Q: The target is a DinB family protein from Bacteroidota, possibly a single domain of it, and the binder is an 83-residue minibinder.

Target sequence: MLKEISKKQLTELKKILDQVKDSDYSKTIDVLENGTLGRHVRHILEFYECLFISNEGDTICYDDRKRNLLLEGNVRFACDYIDEISDQIDKIEINKRLLLKSKYEGSEVIMETSLFREITYNIEHTVHHLAIIRIAISSELKYIDLSQTFGFADSTVQFLKSQTVSV

Starting binder: SEIARLEREAAKLNRRLNPLRRESSKYSKRYIKIDRTSGKTKKGKRDMASNVRKMEHVTGKIYAVERKINPIERRIEELRRQQ

Co-folded model of the target and the binder:
């Protein structure tokens, strides 16, 4: 269930990126205060990288994530990275127990978490950036075909609510 | 018509992008594989540097083709607004 939600978000993102001209991925966009489409895609994918690709055993630390400027600057790389993340999501069988390490001003806090809780966090984090991407495309990249629901938090939240209500 | 001629010219240039984008994807997949397996070794670092140079080269080729396409598409848009 969470796997399907996460994969749907990534599939919708990839549909957008497949249409993006390579040079427009790093184009500064006025409505984003000179930000770029690639910056927001990088933010999404780096968090998934911590969970599925750069995992150091069963401990996750988003604060230690390595900035990968190819995710920000190369749309074809970002598309292929999405495919790799989706493949890792497909391989999930159980809600594996994990440790989450958070860093605060010279100290570390380690707490128990689970794979499904971290997927939920990534889904919520991704919604934020998809909303920003929608605004950028609607204002300055109008050649890209957007679904009516792309980048709206309400559609994701309503879907999650419909699944939990039936329990 | 002038729009139809420009559309055919843009389509011809767009077809040149397909093999370049496939080549770019080959290097992207290689990057990911090296990073997951051998990226910390001396050989892995050398292979990665070579791969990144190839990625940059093919990206430059893609940008060059897009620079030719973009003004054609702007001209088509201008002509359609005159209708």
């Amino acid at each position: 269930m969470l796997k399907e939600i996460s994969k749907k978000q990534l599939t919708e993102l990839k549909k957008i990126l497949d249409q993006v001209k390579d040079s427009d991925y790093s184009k500064t966009i006025d409505v984003l205060e000179n930000g770029t489409l690639g910056r927001h895609v990088r933010h999404i994918l780096e968090f998934y990288e911590c969970l599925f690709i750069s995992n150091e055993g069963d401990t996750i630390c988003y604060d230690d994530r390595k900035r990968n400027l190819l995710l920000e600057g190369n749309v074809r790389f970002a598309c292929d990275y999405i495919d790799e993340i989706s493949d890792q999501i497909d391989k999930i069988e159980i809600n594996k127990r994990l440790l989450l390490k958070s860093k605060y001003e010279g100290s570390e806090v380690i707490m128990e978490t689970s794979l499904f809780r971290e997927i939920t966090y990534n889904i919520e984090h991704t919604v934020h950036h998809l909303a920003i991407i929608r605004i950028a495309i609607s204002s300055e990249l109008k050649y890209i075909d957007l679904s009516q629901t792309f980048g709206f938090a309400d559609s994701t939240v309503q879907f999650l609510k419909s699944q939990t209500v039936s329990v | 018509s002038e729009i139809a001629r420009l559309e055919r010219e843009a389509a011809k240039l767009n077809r040149r992008l397909n093999p370049l984008r496939r080549e770019s994807s080959k290097y992207s997949k290689r990057y990911i594989k090296i990073d997951r397996t051998s990226g910390k070794t001396k050989k892995g670092k050398r292979d990665m540097a070579s791969n990144v140079r190839k990625m940059e080269h093919v990206t430059g080729k893609i940008y060059a083709v897009e620079r030719k396409i973009n003004p054609i598409e702007r001209r088509i848009e201008e002509l359609r607004r005159q209708q």

Where do they meet?

A: Binder helices 1 and 2 lie against a mostly helical target surface, with K21, D22 and S23 in one patch and L70, R76, F77, D80 and Y81 in another. All structures and binding outcomes here are computed, and none is measured. Each variant is compared with the baseline, the best design so far.

Q: In helix 1, binder R36 forms a salt bridge with target E84. What does R36D do?

A: It comes out ahead in the prediction and becomes the baseline. D36 sits near E84, pairing like charges, so the contacts do not explain the gain.

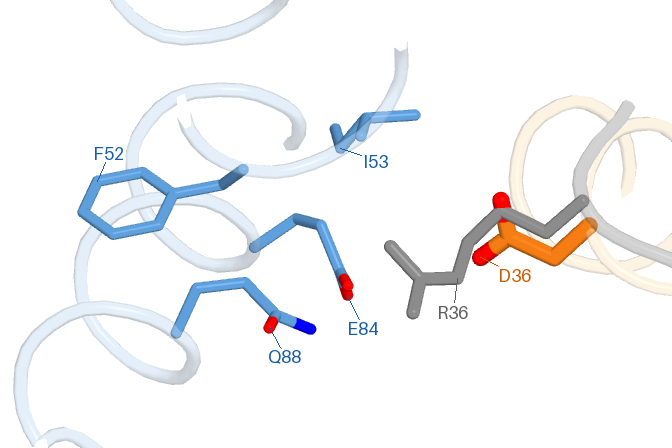
R36D near target F52, I53, E84 and Q88, with the old side chain gray, the new one orange and target residues blue. These views use one predicted model apiece and draw its polar contacts as dashes; the text counts only contacts that most of the models share.

Q: Binder N70, in helix 2, hydrogen-bonds to target K21. How does N70D fare?

A: It is inferior by the score, so N70 stays. D70 makes a salt bridge with K21, but binder E73 already pairs with that lysine, and another acid may add little.

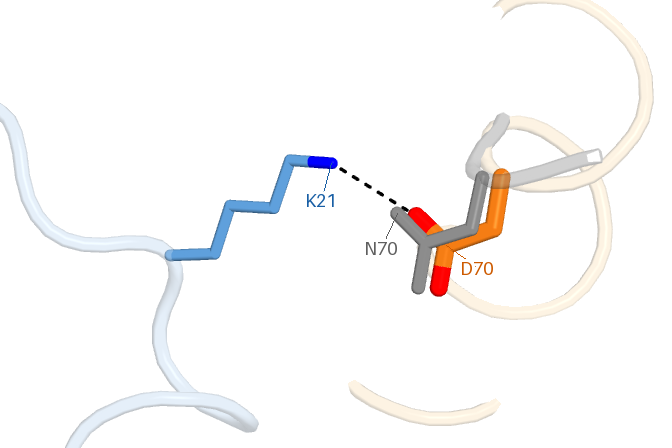
N70D beside target K21.

Q: Binder Y31, in helix 1, rests against target L70 and F77. What about Y31H?

A: It falls far behind in the prediction, with no reliable placement of the binder. The smaller, more polar histidine probably covers these hydrophobic residues poorly.

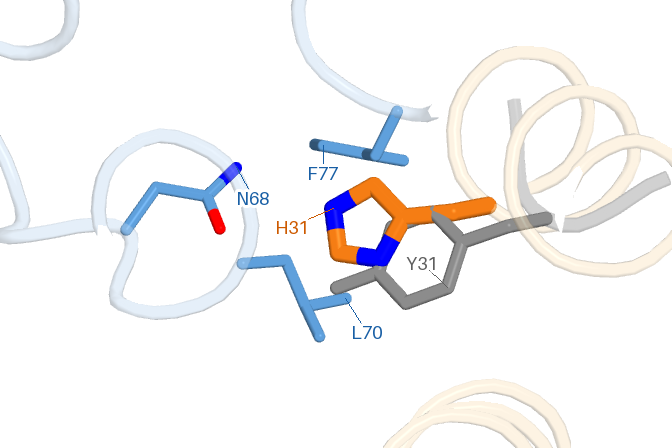
Y31H with target N68, L70 and F77.

Q: Binder R21, in helix 1, makes a salt bridge with target D22 and leans on target R76 despite their shared charge. What happens with R21E?

A: This variant is far inferior by the score, and its position on the target is uncertain. Reversing the charge likely turns attraction to D22 into repulsion, which any pull toward R76 does not offset.

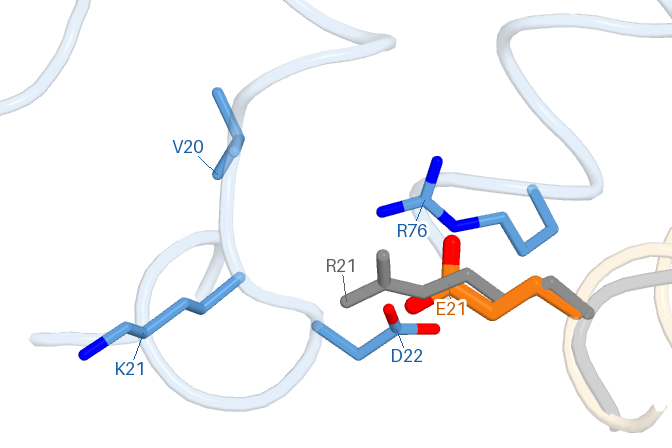
R21E, overlaid on the baseline's pose, with target V20, K21, D22 and R76.

Q: Binder S28, also in helix 1, nestles against target F77 and D80. And S28D?

A: The prediction puts it far behind and yields no trustworthy arrangement. A carboxylate is plausibly unwelcome in a tight space between an aromatic ring and another acid.

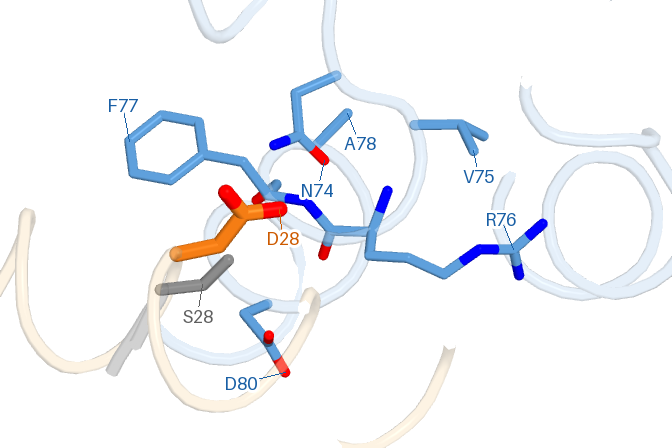
S28D, overlaid on the baseline's pose, with target N74, R76, F77 and D80.

Q: One turn along, binder I32 touches target F77, D80, Y81 and E84. How does I32L compare?

A: It is superior by the score and joins R36D in the baseline. L32 keeps F77, D80 and Y81 while giving up E84. Leucine branches farther from the backbone and suits helices well, which may let it settle better against the aromatic pair.

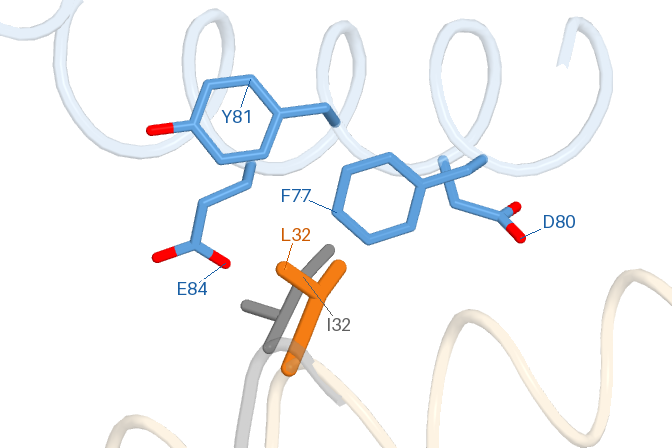
I32L among target F77, D80, Y81 and E84.

Q: Binder E66, in helix 2, lies against target K21 and D22, close to the latter's negative charge. It hydrogen-bonds to the backbone of D22 and S23, and to the S23 side chain. What does E66Y do?

A: It comes out far behind in the prediction. Y66 touches all three residues and hydrogen-bonds to D22, but the backbone bonds vanish. Elsewhere, binder S24, T59 and Y63 gain hydrogen bonds, while binder S24, K29 and N70 lose their earlier contacts. A bulky ring apparently cannot replace the carboxylate's grip on the backbone.

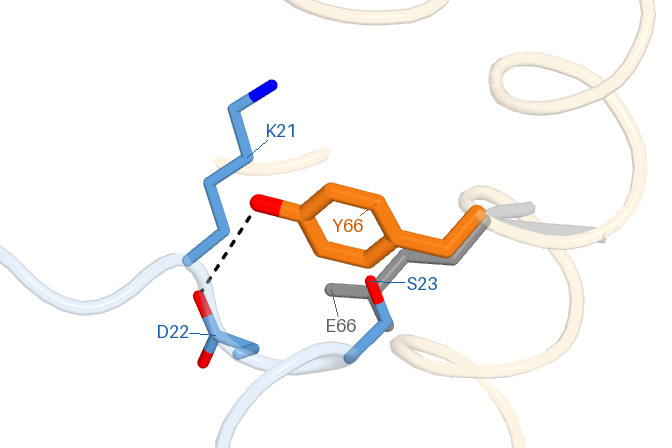
E66Y with target K21, D22 and S23, the earlier binder overlaid on the variant's pose.

Q: What if the same glutamate, with its bonds to target D22 and S23, takes the replacement E66A?

A: By the score it is far inferior. A66 touches only S23, and the binder shifts, gaining some contacts but losing those of its S25 and K29 with target D80. Since a small residue also does badly, the missing hydrogen bonds seem more important than bulk.

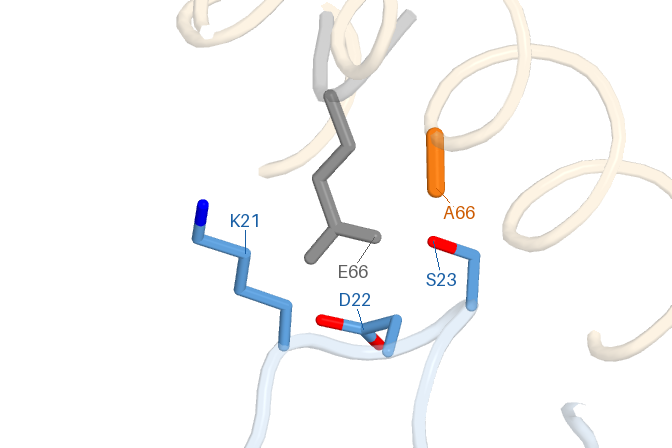
E66A beside target K21, D22 and S23.

Q: Binder S24, in helix 1, sits against target R76. What follows from S24A?

A: It lands far behind in the prediction. The binder adopts a different pose, in which A24 only grazes target I132 and I135. The hydroxyl may suit the polar surroundings of R76, though the original contact hardly explains so large an effect.

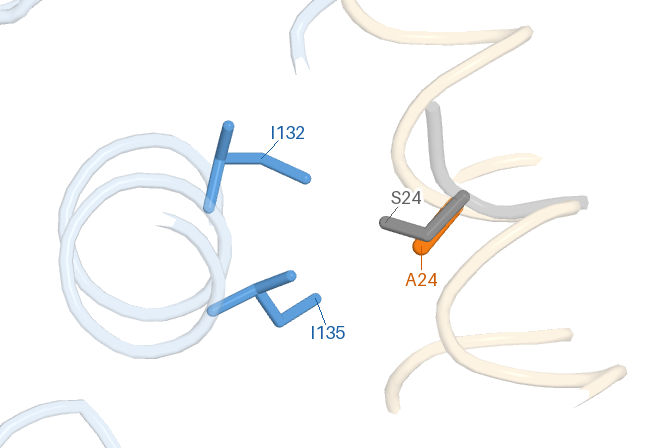
S24A near target I132 and I135, the earlier binder overlaid on the variant's pose.

Q: Back at binder E66, which bonds to target D22 and S23, how does E66H do?

A: It is far inferior by the score, and no dependable pose emerges. Histidine can hydrogen-bond, but like tyrosine and alanine it lacks a carboxylate, whose two oxygens probably suit the backbone NH groups here. E66 stays.

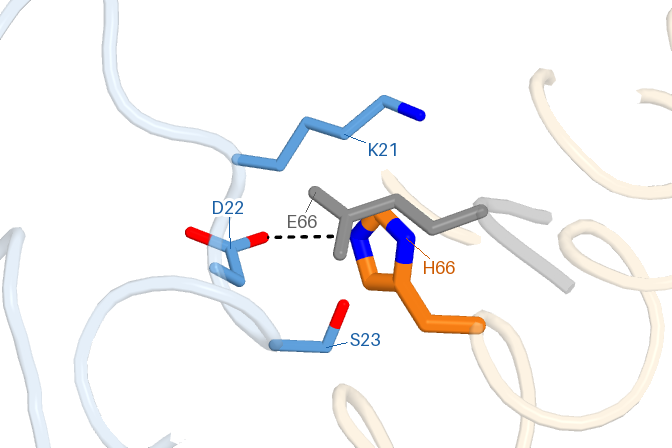
E66H with target K21, D22 and S23.

Q: Binder Y63, in helix 2, covers target D22 and S23. What about Y63W?

A: It comes out behind in the prediction. W63 touches the same two residues, so the contacts leave the reason open. The larger ring may simply fit this polar patch less well.

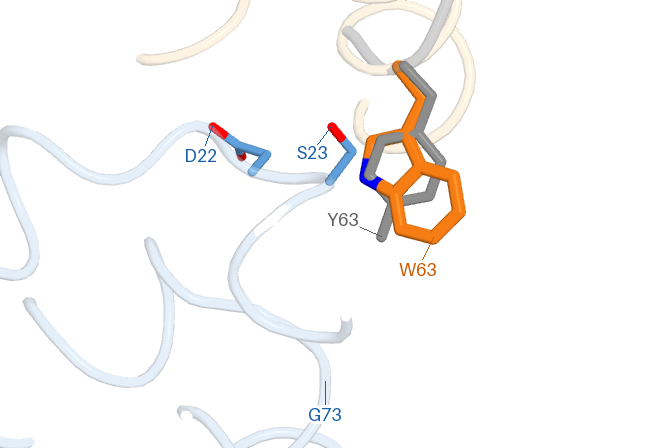
Y63W near target D22, S23 and G73.

Q: Binder L32 now lies against target F77, D80 and Y81. How does L32V fare?

A: The score marks it as far inferior. V32 reaches only Y81, and binder K29 loses touch with target D80. Valine is probably too short to span a patch that both isoleucine and leucine cover.

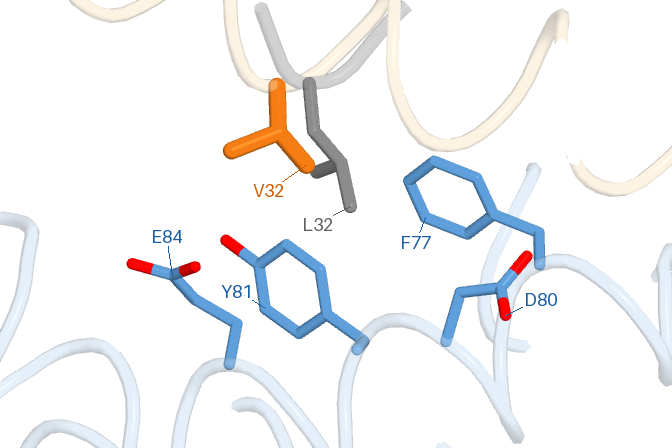
L32V among target F77, D80, Y81 and E84.

Q: That binder K29, in helix 1, rests on target D80. What does K29Q do?

A: It finishes far behind in the prediction, without a convincing placement. Losing a positive charge near D80 could contribute, but the baseline shows no salt bridge there, so the cause is unclear.

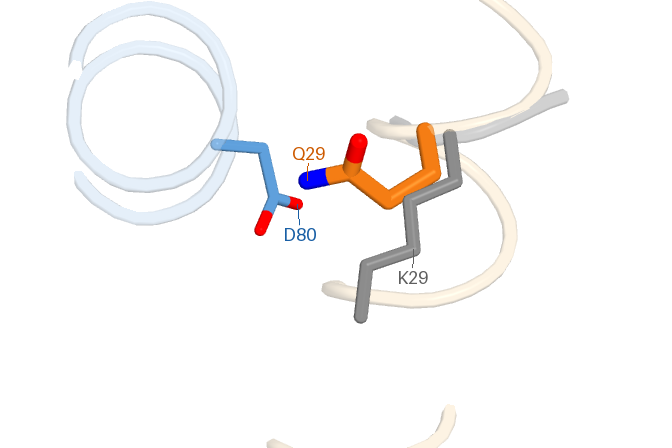
K29Q, overlaid on the baseline's pose, beside target D80.

Q: Binder T59, in helix 2, only brushes target N74. What happens with T59K?

A: It is superior by the score and enters the baseline. K59 hydrogen-bonds to the backbone of target G73. Lysine's length likely lets it reach a carbonyl that threonine cannot.

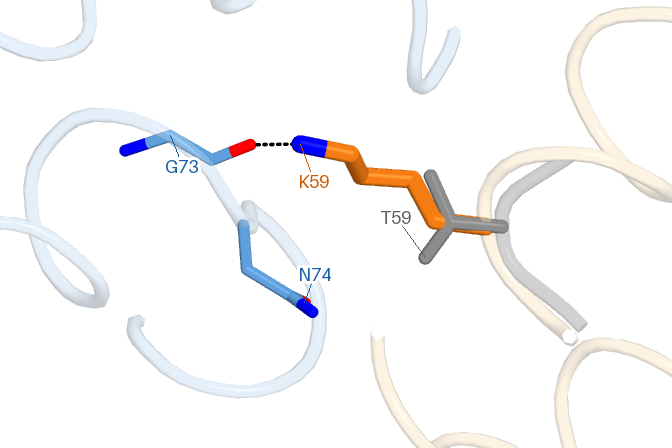
T59K with target G73 and N74.

Q: On this baseline, binder K29 still touches target D80. How does K29F compare?

A: It comes out about level in the prediction, so K29 stays. F29 has no lasting target contact. Binder S28 and L32 lose target F77, while S28 gains a hydrogen bond to target D80, L32 meets target E84, and binder V52 meets target L70. These changes may balance out. Phenylalanine is also uncharged, so charge alone cannot explain the glutamine result, although the baselines differ.

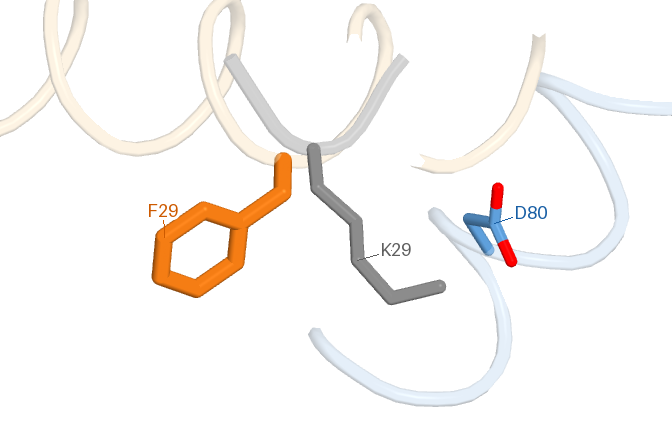
K29F beside target D80.

Q: Which design is best overall?

A: The one carrying R36D, I32L and T59K. It is far superior to the starting binder by the score, and its interface is predicted with confidence.

Final binder: SEIARLEREAAKLNRRLNPLRRESSKYSKRYLKIDDTSGKTKKGKRDMASNVRKMEHVKGKIYAVERKINPIERRIEELRRQQ

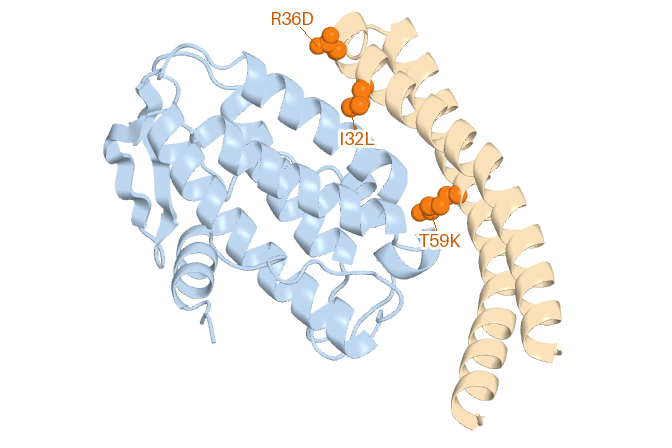
The whole final complex, with the target pale blue, the binder pale orange and side chains that differ from the start as orange spheres.

Q: What does this target want from a binder?

A: The predictions favor a hold on both patches. Around target L70, F77 and Y81, they favor binder Y31, which in the final model also hydrogen-bonds to target N68, and a hydrophobic side chain with enough reach at binder position 32, leucine being the best tried. Small, polar serines suit binder positions 24 and 28, against target R76, F77 and D80.

At target K21, D22 and S23, they favor binder E66 for its backbone hydrogen bonds, positively charged R21 for its salt bridge, and Y63 and neutral N70 alongside. Binder K59 adds a bond to the backbone of target G73. Aspartate is preferred over arginine at binder position 36, for unclear reasons, while position 29 accepts lysine or phenylalanine.

In the binder, the predictions argue against acids at 21, 28 and 70, alanine at 24, glutamine at 29, histidine at 31, valine at 32, tryptophan at 63, and every replacement tried at 66. They also caution against judging by salt bridges alone, since one variant loses a bridge and comes out ahead while another gains one and falls behind.